Point mutations in a minibinder against a Xanthomonadaceae attachment protein

The binder covers a helical patch on an attachment protein from Xanthomonadaceae, where small nonpolar residues lie among positively charged side chains. The target sequence may represent one domain of that protein, and the binder has 94 residues. All structures, and the effect of every mutation, come from computation rather than measurement.

Target: MTSLPTDALVVIADGEGARLFRNRGKGGAVSLHQVDLLELMNMNDDGPAGSMPGESSGRQIDEATFAKQLAKGLNDSALKQQYTHVVLVADPVTLGRMRPLLHKETTQRIVAEIGKDLTNSRLEAIEQVLAAA

Starting binder: GLDIFYELFLNSEDKKEEAIEIVIELGENYPDYKEQFELIKKFAEELKDPEAIEDLFDIFIYFADKKKDEGVDEEDIEYYKDYAKKLVEKYENQ

Predicted starting complex, target first:
Amino acid sequence: MTSLPTDALVVIADGEGARLFRNRGKGGAVSLHQVDLLELMNMNDDGPAGSMPGESSGRQIDEATFAKQLAKGLNDSALKQQYTHVVLVADPVTLGRMRPLLHKETTQRIVAEIGKDLTNSRLEAIEQVLAAA
Amino acid sequence: GLDIFYELFLNSEDKKEEAIEIVIELGENYPDYKEQFELIKKFAEELKDPEAIEDLFDIFIYFADKKKDEGVDEEDIEYYKDYAKKLVEKYENQ
Repeated sequence: MTSLPTDALVVIADGEGARLFRNRGKGGAVSLHQVDLLELMNMNDDGPAGSMPGESSGRQIDEATFAKQLAKGLNDSALKQQYTHVVLVADPVTLGRMRPLLHKETTQRIVAEIGKDLTNSRLEAIEQVLAAA
Repeated sequence: GLDIFYELFLNSEDKKEEAIEIVIELGENYPDYKEQFELIKKFAEELKDPEAIEDLFDIFIYFADKKKDEGVDEEDIEYYKDYAKKLVEKYENQ
């Protein structure tokens, strides 16, 4: 990866969750600020608090469904032109599940794919991975 | 054996998605990596899609690398990586 564009969307995901950031760094610098992209972060079919006060309703999504919803969210946002560049960082399982579902509009915006699960990494570690990429 | 997984794959309406899920399931639960490798080669030859082939092998190698102490050595892993690269290049040229 040459340099990470300013305002690039950075997706840090595994089969259980995703952290989304925008790069606010200038001149190729990496300075990630976490953003809330609800269309991309739809981890529960029934809304932010899960299925309802009884979150044990049996409607929790599985890892395959989560990857599909993340891909759909990225597609919808790309079609709405809500990002110009994206870096996908996820374990190979999540990346493999997403790829068949990514629209051309999304794939055209991908700057890099990094096959690592960094969802539990500190921000500084994530920034270093992106800077070295 | 794994012949039943090849039949499931062939009968799937979305072969790429099914192959991905089969490779994940086997990587998590099936110890015979050489047999899995032979199955993935069959998927690759049917799909003929370099991006899908790369994804399948990345997943297979990811699980194999995590289980080196369980009978998969680095020489095997390097062979699988080289094979995958050559196969992807083959279909990129078509």

Most of the patch runs from P92 to L101 of the target. In the starting model, helix 2 of the binder lays I20 and I24 across target V93, G96 and R97, while its E17 and E21 form salt bridges with target K68 and R97, respectively. Helix 4 covers target P92 and V93 with I59, Y62 and F63, and meets target R99 with E51 and D55. Each mutant is built on and compared with the template, meaning the best design so far. Mutated positions always belong to the binder.

(1) Y62T is computed against the template, and the outcome is strongly negative for predicted binding. In the template, Y62 on helix 4 rests against target P92 and V93, whereas the mutant cannot be placed on the target with confidence. An aromatic ring offers a broad face to proline and valine, and the short, branched threonine probably cannot cover the same surface. The starting design remains the template.

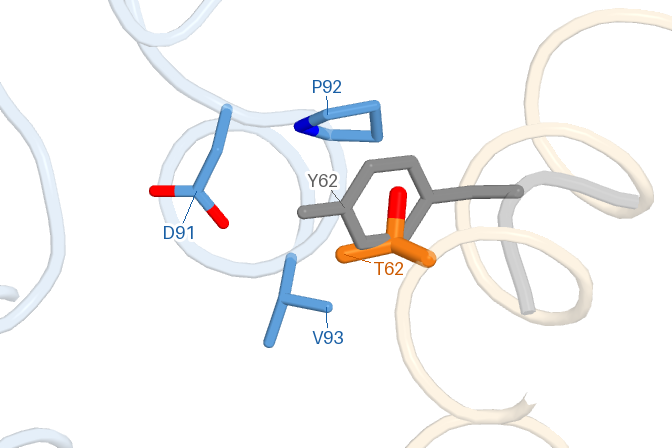
Binder mutation Y62T beside target D91, P92 and V93, with the old side chain in gray, the new one in orange and target residues in blue. Each close-up shows one of several predicted models, with close polar atoms joined by dashes; a bond that most other predictions lack is treated as absent in the text.

(2) For D58W, the predicted consequence is that binding worsens sharply. D58, also on helix 4, only grazes target P92, and with tryptophan in its place no reliable complex emerges. A lightly used position might seem to offer room for more contact, but the large indole ring may crowd the interface. The mutation also removes a negative charge near target R99. It is not kept.

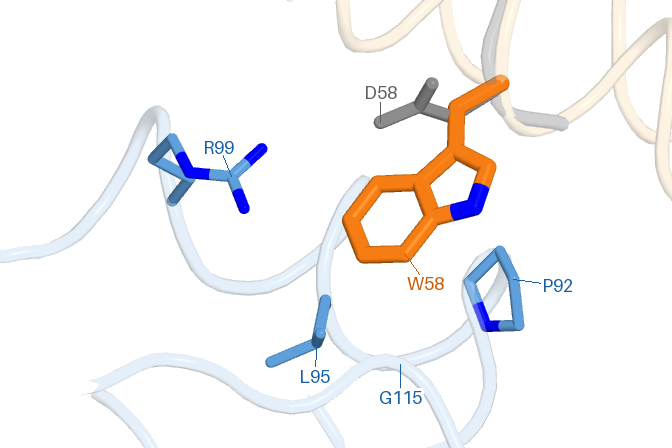
Binder mutation D58W with target P92, L95, R99 and G115.

(3) In predicted binding, the E51I mutant is improved. E51 on helix 4 lies against target R99 without forming a salt bridge, and isoleucine keeps that contact. Arginine has a hydrocarbon stem beneath its charged tip, so a compact nonpolar neighbor may suit it better than an unpaired carboxylate does. This is an inference, since the contact partner is unchanged. E51I is carried into the template.

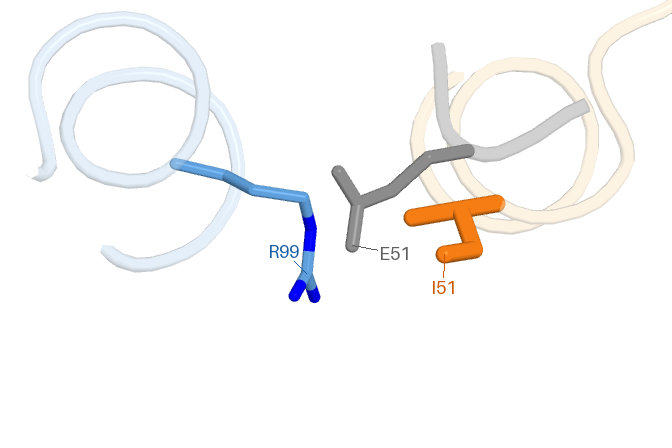
Binder mutation E51I next to target R99.

(4) Set against the new template, I24D is computed to be highly unfavorable for binding. I24 on helix 2 sits against target V93 and R97, and the aspartate mutant has no dependable bound arrangement. Although an acid could in principle pair with R97, here it would also face the nonpolar V93 and give up water with little in return. The position appears to need the shape and hydrophobicity of isoleucine, which stays.

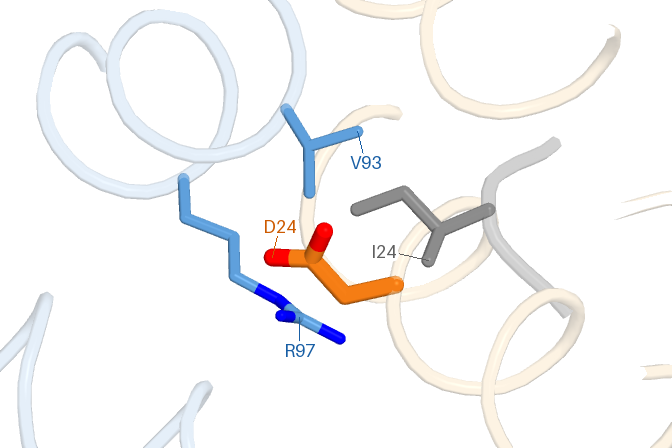
Binder mutation I24D, overlaid on the template's pose, with target V93 and R97.

(5) The consequence of F63R is a large drop in predicted binding. F63 on helix 4 contacts target V93. Arginine still reaches V93, but it brings its positive charge close to that of target R97. The surrounding interface rearranges: binder E21 loses its salt bridge with R97 while binder E28 gains one, I24 shifts from target V93 to G96, I51 leaves target R99, and E17 settles against target P100. Charge repulsion is a plausible cause, and the new contacts evidently do not compensate. F63 is retained.

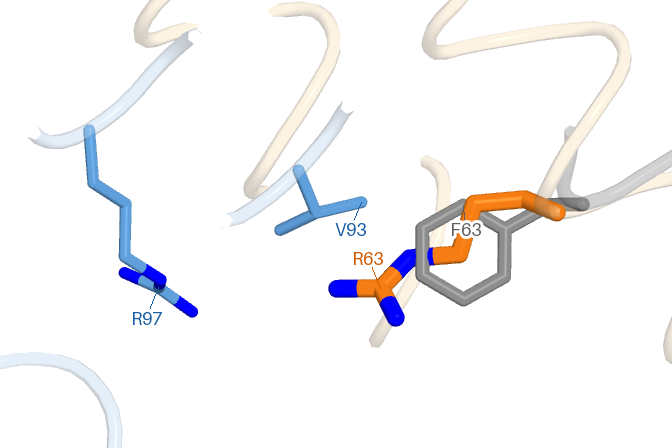
Binder mutation F63R with target V93 and R97.

(6) As far as modelled binding goes, the I51F mutant is severely impaired. Isoleucine at this helix 4 position leans on target R99, while phenylalanine makes no persistent contact with the target. Both are nonpolar, so hydrophobicity alone does not account for the earlier gain from E51I. The smaller, branched side chain probably fits beside the arginine in a way that a rigid ring cannot. The template keeps I51.

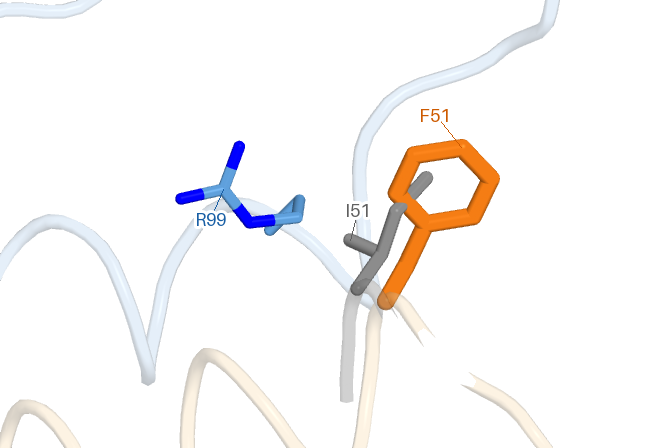
Binder mutation I51F next to target R99.

(7) Computed against the template, D58Y is strongly negative for binding. The faint contact of D58 with target P92 gives way to a complex too uncertain to interpret. Tyrosine has a polar hydroxyl, yet it shares the fate of tryptophan at this position. Both add a bulky ring and remove an acid near target R99, and these mutants cannot separate the two effects. D58 stays.

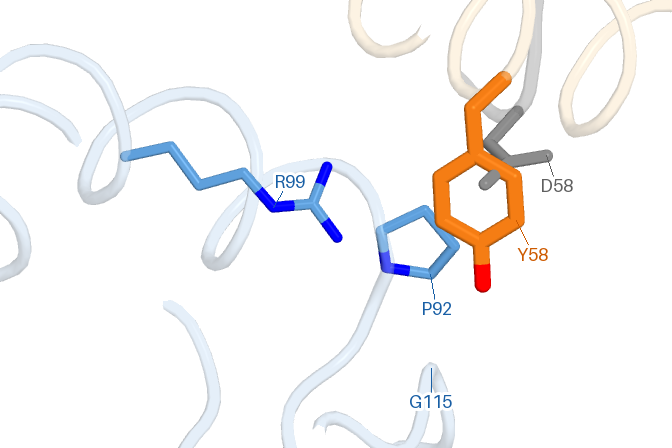
Binder mutation D58Y with target P92, R99 and G115.

(8) With E18K, predicted binding worsens greatly. E18 on helix 2 has no lasting contact with the target, yet the lysine mutant is not docked with any confidence. The contacts do not explain this result. A charge reversal could act at a distance on a positively charged patch, or disturb the binder's own helix, but neither is demonstrated. The mutation is dropped.

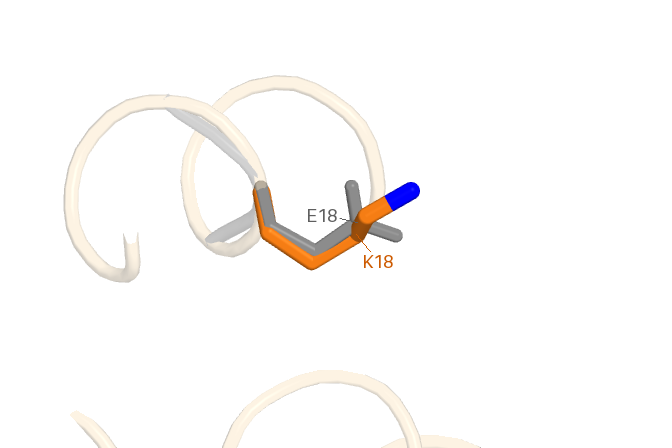
Binder mutation E18K, overlaid on the template's pose, with no target residue near enough to be shown.

(9) In terms of expected binding, the E21Y mutant is badly impaired. E21 on helix 2 forms a salt bridge with target R97, and the tyrosine mutant lacks a trustworthy binding mode. An aromatic ring can stack against arginine, but it cannot supply the opposite charge. Loss of that ion pair is a likely explanation, although the added bulk could contribute. The template is unchanged.

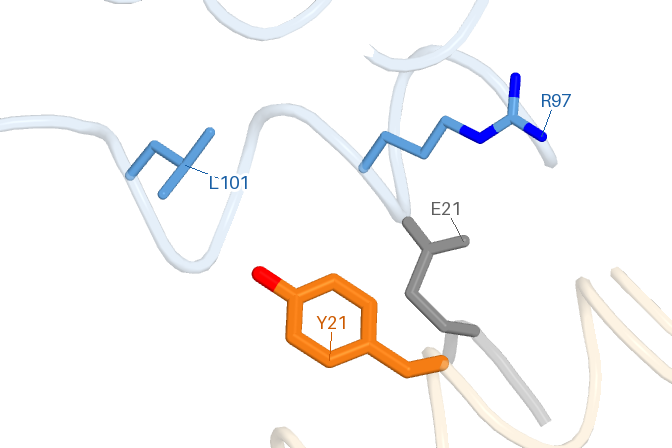
Binder mutation E21Y with target R97 and L101.

(10) Comparison of E21S with the template gives a strongly negative prediction for binding. Serine also removes the carboxylate that pairs with target R97, and again the position of the binder is unresolved. Because a small polar residue and a large aromatic one both fare poorly, bulk alone cannot be the problem. The simplest reading is that this position needs the charge and reach of glutamate, so E21 is retained.

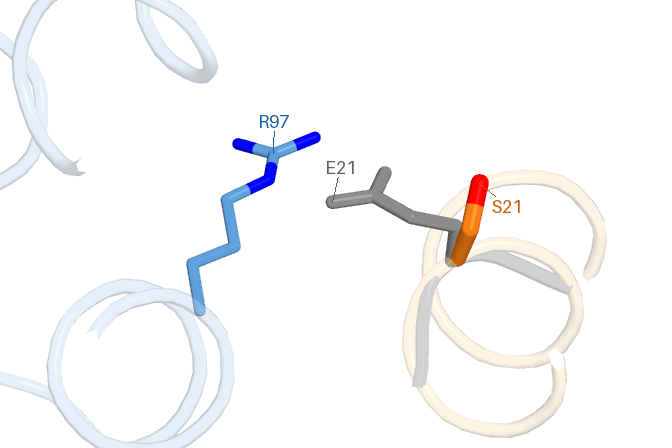
Binder mutation E21S, overlaid on the template's pose, with target R97.

(11) The effect of D55E is that modelled binding deteriorates steeply. D55 on helix 4 lies against target R99 and forms a salt bridge with it. Glutamate keeps the charge and adds only a methylene group, yet no convincing complex is obtained. This position lies close to target G96, where the lack of a side chain lets the binder approach the backbone, so the extra length probably does not fit. The mutation is not adopted.

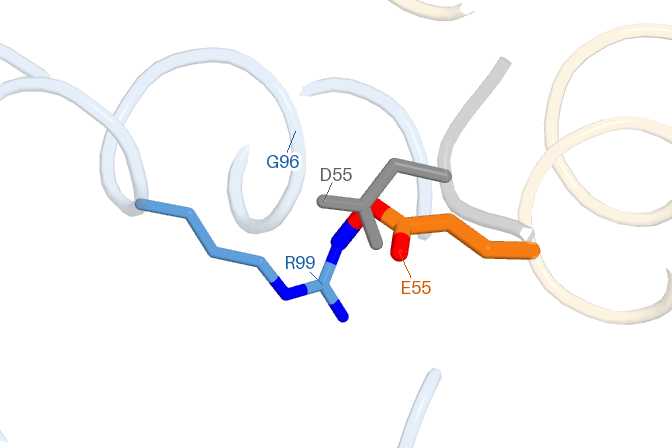
Binder mutation D55E with target G96 and R99.

(12) For predicted binding, the I24W mutant is heavily impaired. Tryptophan replaces the isoleucine that contacts target V93 and R97, and the binder no longer takes up a well-defined position. Unlike aspartate, tryptophan is largely nonpolar, but it is far bigger than the original residue. Together, the two mutants suggest a snug site that accepts neither a short acid nor a large ring. I24 remains.

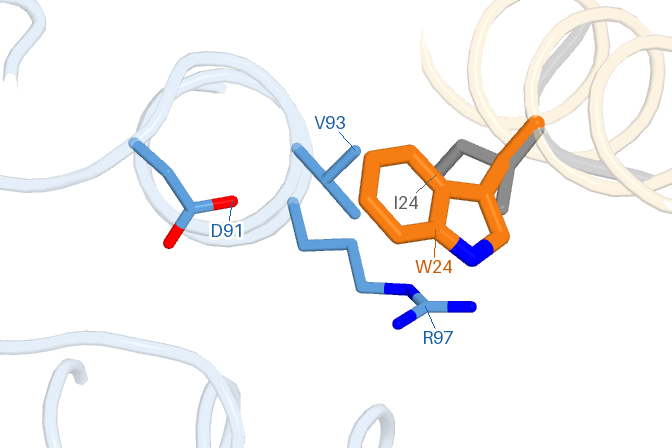
Binder mutation I24W, overlaid on the template's pose, with target D91, V93 and R97.

(13) E17I, computed against the template, is positive for predicted binding. E17 on helix 2 forms a salt bridge with target K68 in the starting design, but in the current template it only brushes K68, P100 and L101. Isoleucine instead rests against target P100, and exchanging a loosely engaged acid for a nonpolar neighbor of the proline ring may explain the gain. The improvement comes even though binder E28 now lies near the like-charged target E63. E17I joins E51I in the template.

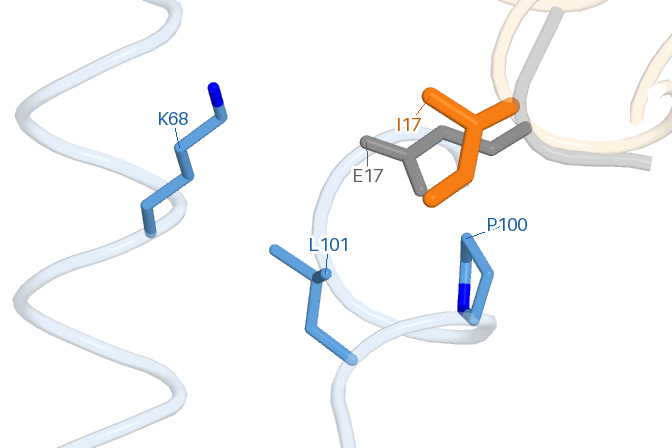
Binder mutation E17I with target K68, P100 and L101.

(14) When I4F is introduced, predicted binding worsens considerably. Position 4 is on helix 1, and neither isoleucine nor phenylalanine there maintains contact with the target. The interface contacts therefore offer no explanation. The larger ring might alter how the binder's helices fit together, but that is conjecture. I4 is kept.

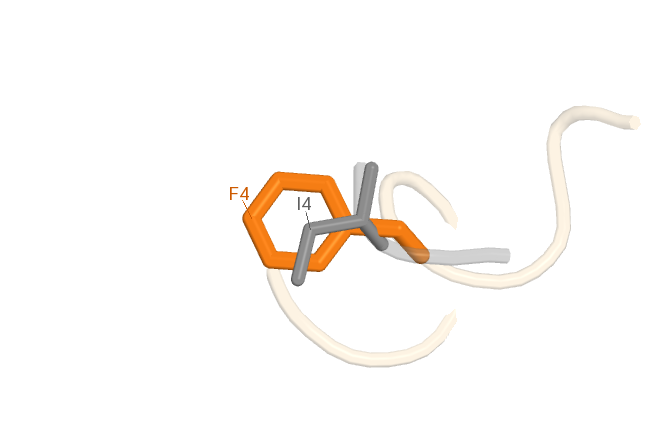
Binder mutation I4F, with no target residue near enough to be shown.

(15) With respect to computed binding, the D55S mutant is improved. It gives up the salt bridge between D55 and target R99. In exchange, serine sits against target G96 and forms hydrogen bonds with the G96 backbone and with R99. Binder E54 now lies against R99 and takes over the salt bridge, so the arginine still has an acidic partner. On helix 2, I20 moves from target G96 to P100, I17 loses its contact with P100, and E28 is no longer close to target E63. Taken with D55E, the result suggests that a short side chain at position 55 lets helix 4 seat closely on the target. D55S is carried forward.

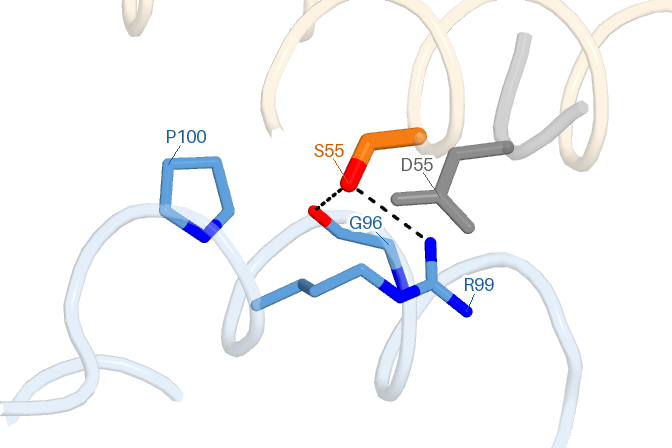
Binder mutation D55S with target G96, R99 and P100.

(16) For E18N, the computed consequence is that binding worsens by a wide margin. E18 again has no stable target contact to lose, and the asparagine mutant yields no credible placement. Since asparagine is neutral, the positive charge added by E18K cannot be the common cause. Both mutations remove an acid, which may matter for overall charge or for the binder's fold, but the contacts leave the question open. E18 is retained.

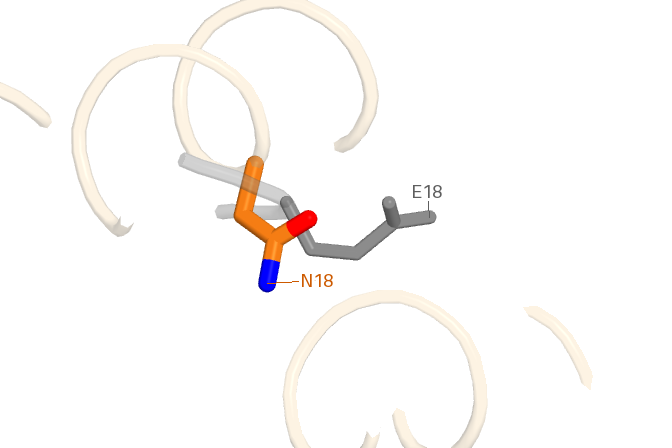
Binder mutation E18N, overlaid on the template's pose, with no target residue near enough to be shown.

The best design overall carries E17I, E51I and D55S. It is predicted to bind far better than the starting design, and its interface is modelled with confidence.

Final binder: GLDIFYELFLNSEDKKIEAIEIVIELGENYPDYKEQFELIKKFAEELKDPIAIESLFDIFIYFADKKKDEGVDEEDIEYYKDYAKKLVEKYENQ

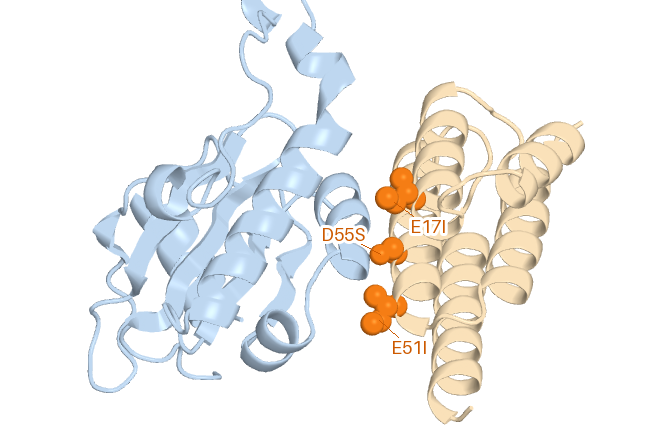
The whole final complex, with the target in pale blue, the binder in pale orange and the side chains that differ from the start as orange spheres.

Against this target, the predictions favor a closely fitted nonpolar center bordered by partners for the arginines. Target P92 and V93 are best served by keeping the binder's aromatic Y62 and F63 and the medium-sized aliphatic I24, with I59 alongside over V93 and G96. Target R97 calls for glutamate at binder position 21, while I20 lies against R97 and P100. Target R99 is favorably met by isoleucine at position 51 and the acids E54 and D58, which both form salt bridges with it in the final model. Position 55 favors a small hydrogen-bonding residue that can approach the G96 backbone. Isoleucine is preferred to glutamate at position 17, although its own contact with P100 does not persist.

The predictions disfavor large rings at binder positions 24, 51 and 58, a short side chain at 62, a longer one at 55, an acid at 24, a positive charge at 63 and loss of the acid at 21. They also favor leaving I4 and E18 alone, although neither steadily touches the target.